# Mutating a nanobody against a BsuPI domain-containing protein

The target was the intracellular proteinase inhibitor BsuPI domain-containing protein: MALEGTLDATVSTDGIDDSVTFEFTVTNTDSSAAELQFPDAAKAEFVVEDEGREVWRFSDGRMFAQVVSSERLAPDESATYEAEWSDPQPGEFTVAAELRAREMTCEARMSVTVPE

The starting nanobody, numbered sequentially along its chain, was: QVQLVESGGGLVQPGGSLRLSCAASGFTFSSYPMNWVRQPPGKGLEWVSGISADGSYTTYADSVEGRFTIIRDNDKKMVYLQMTSLKTEDTAVYYCAKDQSKSPNFNGPDAAFSSEGQGTQVTVSS

Modelled complex:
Amino acid sequence: MALEGTLDATVSTDGIDDSVTFEFTVTNTDSSAAELQFPDAAKAEFVVEDEGREVWRFSDGRMFAQVVSSERLAPDESATYEAEWSDPQPGEFTVAAELRAREMTCEARMSVTVPE
Amino acid sequence: QVQLVESGGGLVQPGGSLRLSCAASGFTFSSYPMNWVRQPPGKGLEWVSGISADGSYTTYADSVEGRFTIIRDNDKKMVYLQMTSLKTEDTAVYYCAKDQSKSPNFNGPDAAFSSEGQGTQVTVSS
């Protein structure tokens, strides 16, 4: 099974509701279908770091329903998972996303700049 | 900024009916599956129902199947939960939740309890 991950960020600094929206896209690059089984509603995790120090985590302060679900990806099909970092501090950061499926892993990293 | 505002809760006798509403803003509503979740007194968060992005597919927890109906209106950016035959066990704070995924596959529950909504209290008592 081969999953490839990509991560995109959209920075919104309109001065009212500043935020960064992350999109983590997981693509099945295998020739057979993949079944992604999630043990709870937190399907992907996101962590923002400033020079190795964690400054934000998607799961912090959130509750997730304890319910099993699954998503099927045919060959070359993708699923996208989102998270929003509200009121981000200015700076340059590394963000990492990780799929929280059973028996399958997929990660992606990128740099993001939040302007003053 | 994602915002979800729940309403329509109240006090009702067993066997009664209520319709919960959820007004959504700050995201492309029609691209995401939506869910209802609830938190009974002194318990953790429990998934209740989900609906696909276009509204063509619905799912329900066993405990509410046949009594609750989830509905969405993508033009008005609204999700509803029609509850009938209410039981004391249905007493909870109810939350509307956006699915984390906009995958083309069948939606799964996503019950991120966050600052997007305060929930709406449903109390079923004799």

All structures and changes in binding described here were predicted by computation, and none was measured.

## The binder's CDR3 loop

Trial 1 made D99->W and Q100->L in CDR3, the third antigen-binding loop. The starting design had no reliable placement on the target, so its residues had no assignable contacts. Computed binding went down, and the more hydrophobic variant was equally unplaced.

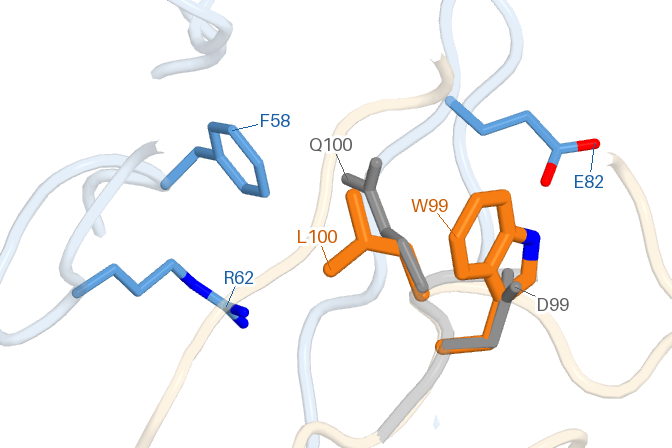
D99->W and Q100->L near target F58, R62 and E82, with old side chains gray, new ones orange and target residues blue. In every panel, a dashed line is a polar contact in that particular model; only those that persist from model to model count as bonds in the text.

Trial 2 tried F106->Y and G108->E, midway along the starting loop. Predicted affinity was about the same, and neither new side chain touched the target consistently.

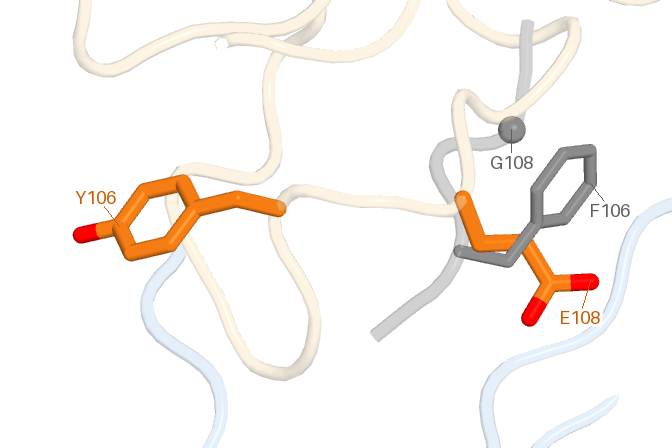
F106->Y and G108->E, with no target residue close enough to draw.

Trial 3 combined F106->R, P109->R and A112->L. Predicted affinity was lower than at the start. With the binding mode still uncertain, no contact could explain why.

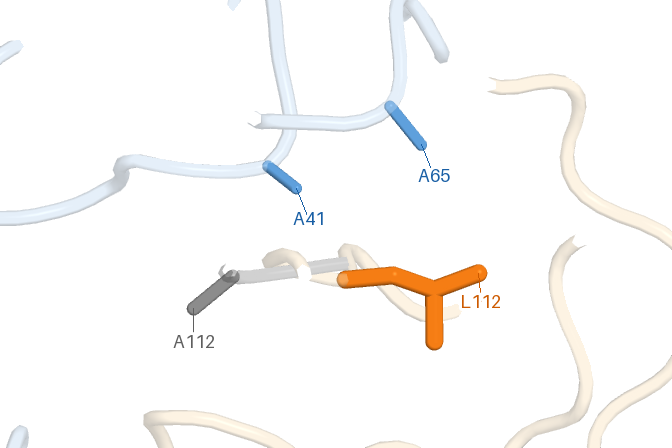
A112->L near target A41 and A65.

In trial 4, S101->W added bulk while P109->A and A111->G loosened the backbone. Computed binding went down, again without a dependable pose.

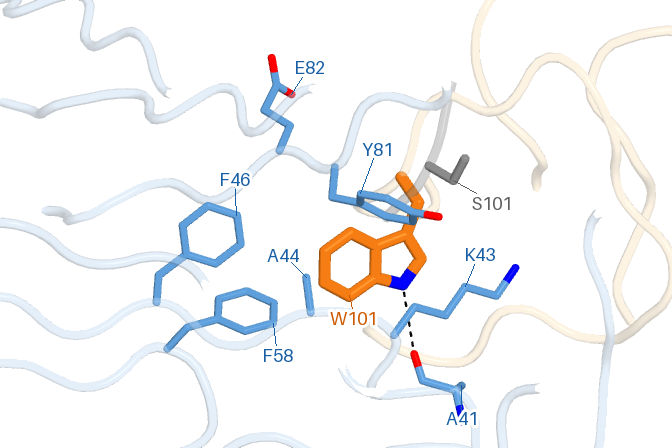
S101->W near target K43, F46, F58 and Y81.

Trial 5 swapped two polar residues for hydrophobic ones, S101->F and D110->I. Computed binding was essentially unchanged, and the placement stayed unresolved.

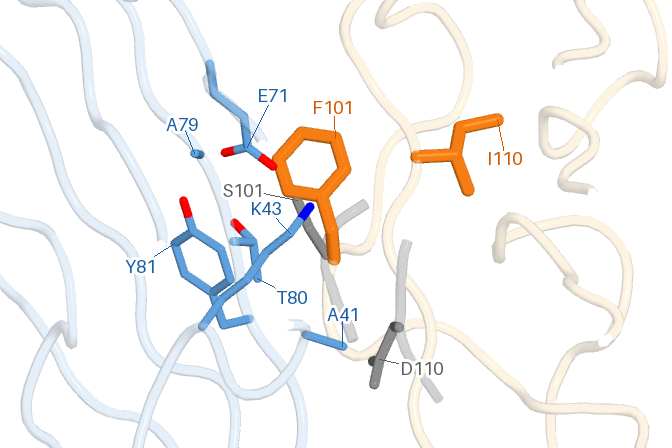
S101->F and D110->I near target K43, E71 and Y81.

Trial 6 trimmed two neighbors with Q100->N and S101->G. Predicted affinity came out lower, with no trustworthy contacts to interpret. The starting design remained the current lead.

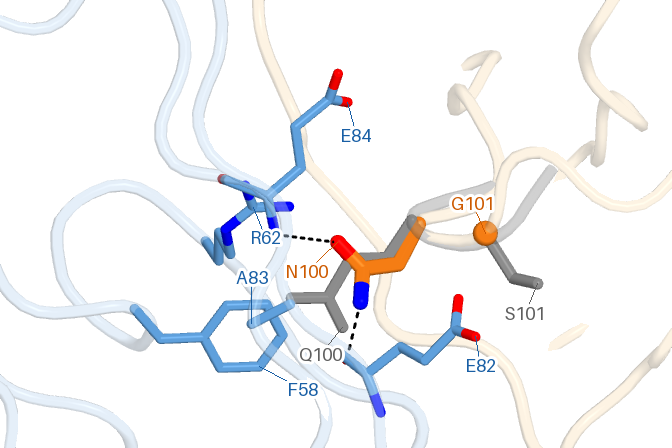
Q100->N and S101->G near target F58, R62 and E82.

Trial 7 moved a negative charge along the loop through D110->N and F113->D. Computed binding went up, and this became the current lead. In the now defined pose, binder D113 formed a salt bridge with target R62 and rested against target F64, while binder N110 only grazed target V67. The charge pair was the likelier cause, although the mutations were not tested separately.

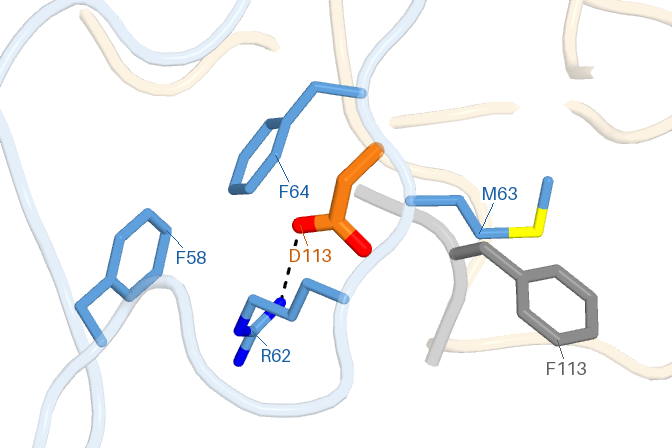
F113->D near target F58, R62, M63 and F64.

Trial 8 made F106->R, A111->P and the reversion D113->F. Binder F106 had lacked a stable partner, A111 had brushed target A41 and V67, and D113 had paired with target R62. Predicted affinity was lower, and the pose became uncertain again. Losing the salt bridge was a plausible reason, though the arginine or the rigid proline may have contributed.

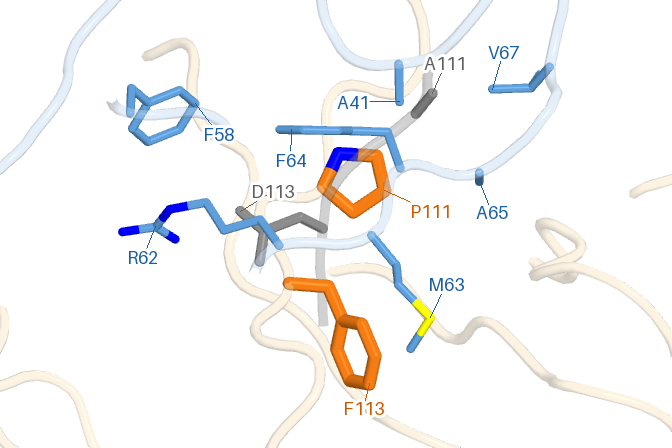
D113->F and A111->P near target A41, R62, F64 and V67.

## Around target E71 and the neighboring loops

Trial 9 introduced S101->R and A112->G. Binder S101 had hydrogen-bonded to target E71 and lain against Y81, both on strands; binder A112 had lightly touched target A41 and M63 through A65. Predicted affinity was higher, and both mutations were kept. R101 formed a salt bridge with target E71 and packed along target A79 and Y81, so arginine's charged tip and long stem seemed to suit this patch. G112 skimmed target M63 and F64, and binder N107 gained a backbone hydrogen bond to target K43.

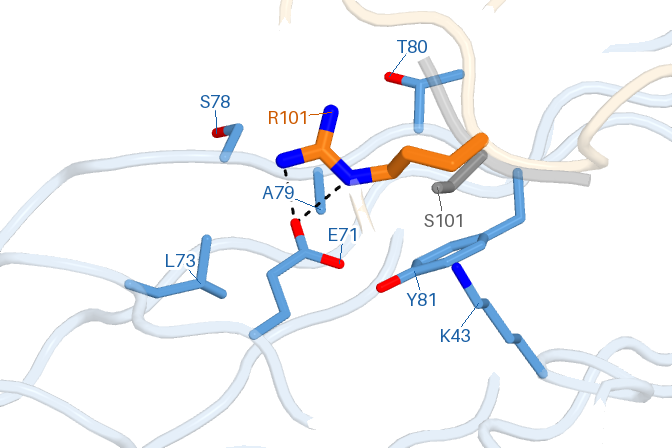
S101->R near target E71, A79 and Y81.

Trial 10 made P109->G alone, removing a proline that had rested on target V67. Computed binding went up, giving a new current lead. G109 only brushed target K43 and S69, but binder Q1 and L45 gained packing against target S86 and A65, respectively. Meanwhile, binder Y32 lost a hydrogen bond to target E82, and binder N107 lost its contacts with target K43 and E71. A more flexible loop may have let the whole nanobody settle differently.

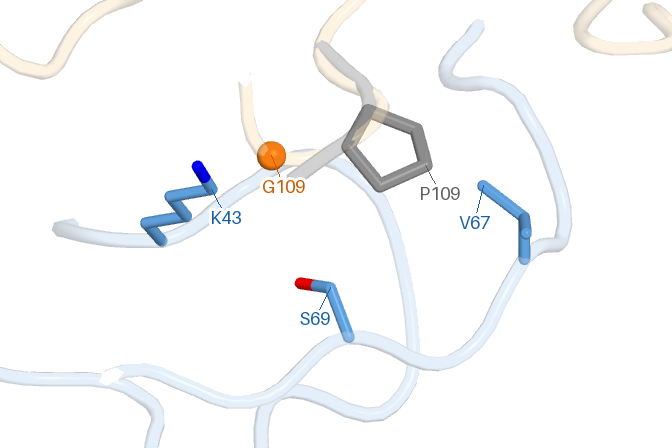
P109->G near target K43, V67 and S69.

Trial 11 paired the reversion R101->S with F106->S. Both old residues had packed against target E71, with R101 also supplying the salt bridge. Computed binding went down. S101 recovered its hydrogen bond to target E71 and still touched Y81, but offered neither a charge nor the reach to target A79. S106 found no lasting partner, and binder Q1 left target S86.

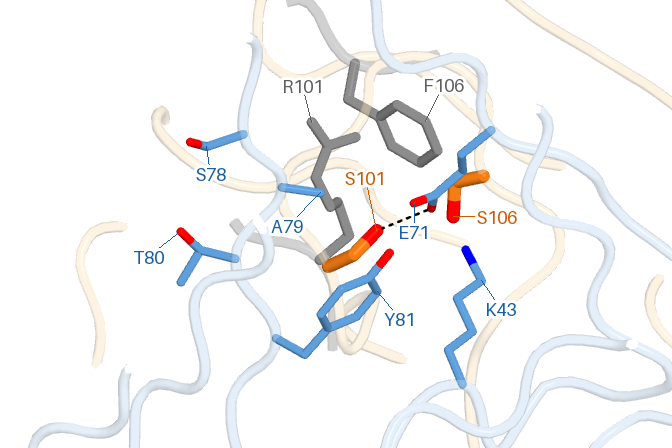
R101->S and F106->S near target E71, A79 and Y81.

Trial 12 repeated F106->S, now with A111->G and, in CDR2, A53->G. Binder F106 had leaned on target E71, A111 had grazed target A41, and A53 had made no consistent contact. Predicted affinity was higher, and all three joined the current lead. The contacts did not explain the gain: G111 still grazed target A41, and the other two held no steady partner. Since F106->S was tolerated here, losing R101 was the likelier problem in trial 11.

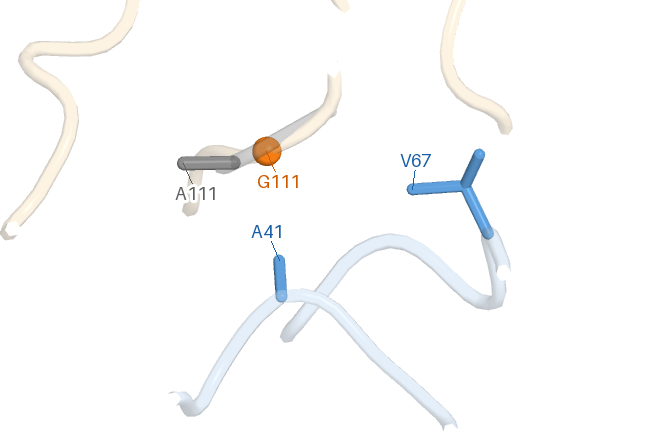
A111->G near target A41 and V67.

## The flanks of CDR3 and their surroundings

Trial 13 tested S114->D, at a serine that had just reached target M63. Computed binding held about level, and the mutation was not kept. D114 approached target R62 without forming a salt bridge, suggesting that a nearby opposite charge was not enough.

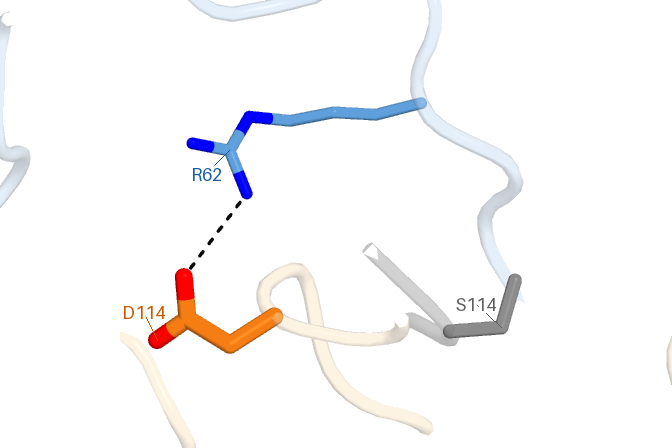
S114->D near target R62.

Trial 14 made Y32->N in CDR1, together with K102->H and G108->Q. Binder Y32 had packed against target E82, and G108 had brushed target K43. Binder K102 had formed a salt bridge with target E23, plus packing and a backbone hydrogen bond with target T80. Predicted affinity was far lower. H102 kept the T80 contacts and hydrogen-bonded to target E82, but the salt bridge was gone. N32 scarcely reached target E82, while Q108 lay against target E71. The new contacts probably could not replace the lost charge pair and aromatic packing.

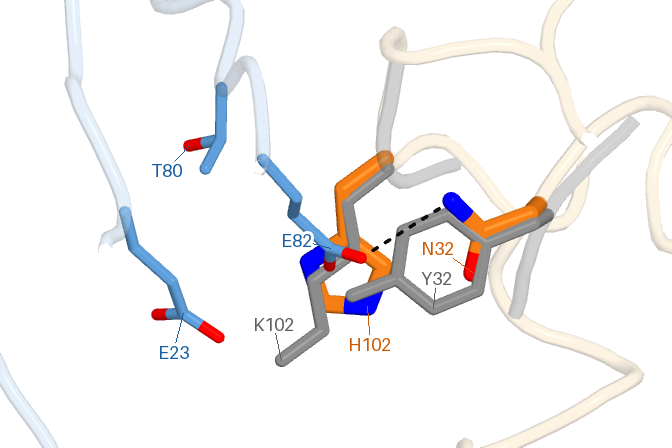
K102->H and Y32->N near target E23, T80 and E82.

Trial 15 neutralized two charges with D99->N and K102->G. The old residues had formed salt bridges with target K43 and E23, respectively. Computed binding went down sharply, and the nanobody could no longer be placed reliably. One or both bridges likely helped anchor the loop.

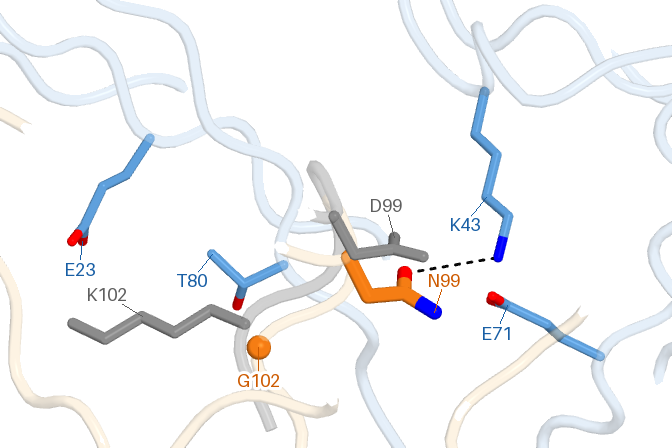
K102->G and D99->N near target E23, K43, E71 and T80.

Trial 16 tried D99->E and G112->Y. Binder D99 had paired with target K43, and G112 by now shared a backbone hydrogen bond with target A65. The result was much lower predicted affinity. E99 kept the charge but hardly touched target K43, and Y112 packed against target A65 without the hydrogen bond. Binder Y32 gained a hydrogen bond to target E82, and binder Q100 gained packing against target A44 and Y81. The larger side chains apparently disturbed a close fit that these additions could not restore.

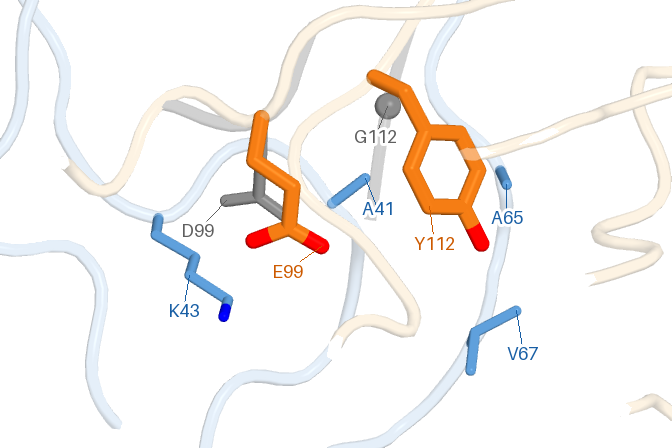
G112->Y and D99->E near target A41, K43, A65 and V67.

Trial 17 made N107->D, at a position left without a stable contact. Predicted affinity barely moved, so the current lead stood. D107 also stayed free of the target, which probably explained the tolerance, though binder Q100 gained packing against target A44.

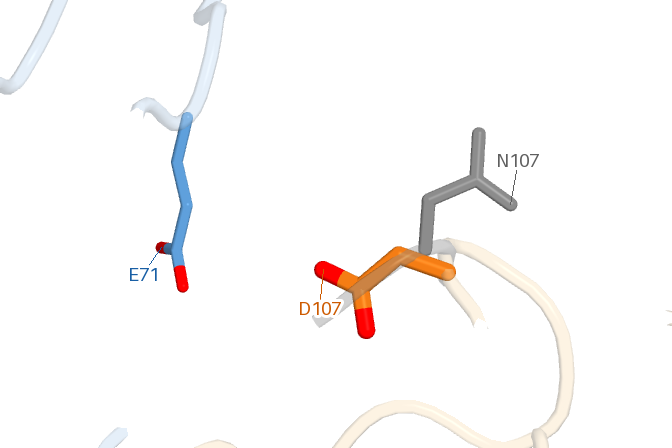
N107->D near target E71.

Trial 18 replaced two glycines through G111->D and G112->N. Binder G111 had skimmed target A41, and G112 had held the backbone hydrogen bond to target A65. Computed binding went down steeply. D111 packed against target A41 and A65, while N112 made only glancing contacts and lost that bond. Binder Y32 again gained a hydrogen bond to target E82, and Q100 gained packing against target A44. As in trial 16, a bulkier residue at 112 may have kept the two backbones apart, although neither trial isolated it.

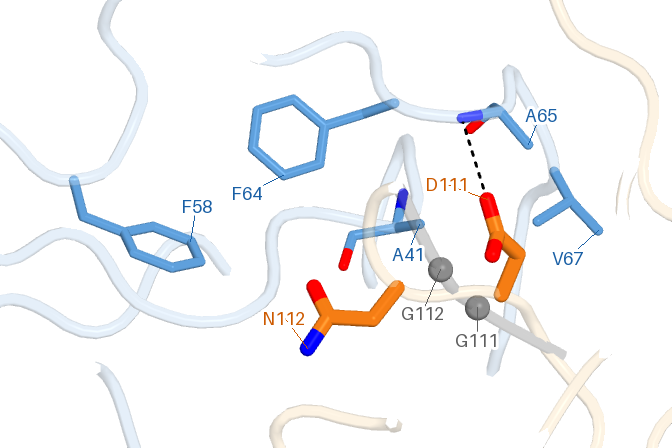
G111->D and G112->N near target A41, F58, F64 and A65.

## The whole interface

The best design came from trial 12 and carried A53->G, S101->R, F106->S, P109->G, D110->N, A111->G, A112->G and F113->D. Its predicted affinity was far higher than the starting design's, with moderate confidence in the modelled interface.

Its sequence was: QVQLVESGGGLVQPGGSLRLSCAASGFTFSSYPMNWVRQPPGKGLEWVSGISGDGSYTTYADSVEGRFTIIRDNDKKMVYLQMTSLKTEDTAVYYCAKDQRKSPNSNGGNGGDSSEGQGTQVTVSS

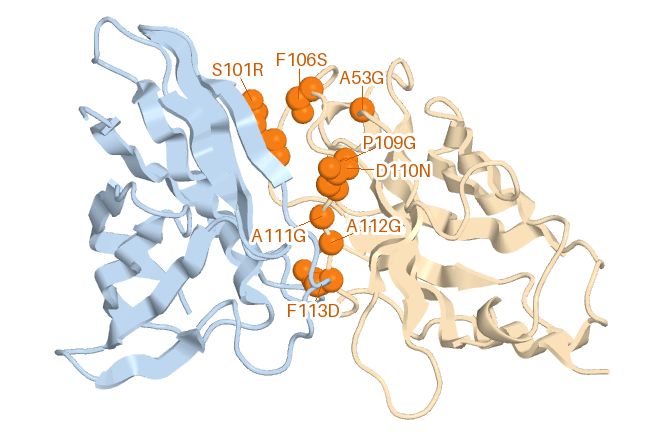
The final complex, with the target pale blue, the binder pale orange and side chains that differ from the start as orange spheres.

The predictions favored a CDR3 whose charges matched the target's. Basic binder residues K98, R101 and K102 paired with target E82, E71 and E23 on the strands. Acidic residues served the target's loops, with binder D99 meeting target K43, and binder D113 and E116 meeting target R62. Backbone hydrogen bonds tied binder Q100, K102 and G112 to target E82, T80 and A65. Hydrophobic packing came from framework L45 and W47, against target M63 through A65 and V67, while binder Y32 rested on target E82.

The predictions also favored glycine at binder position 109 and, less certainly, at 111 and 112. They disfavored combinations that removed the charges at 99, 101, 102 or 113, lengthened D99, or crowded position 112. Adding large hydrophobic residues to CDR3 never raised computed binding in the combinations tried.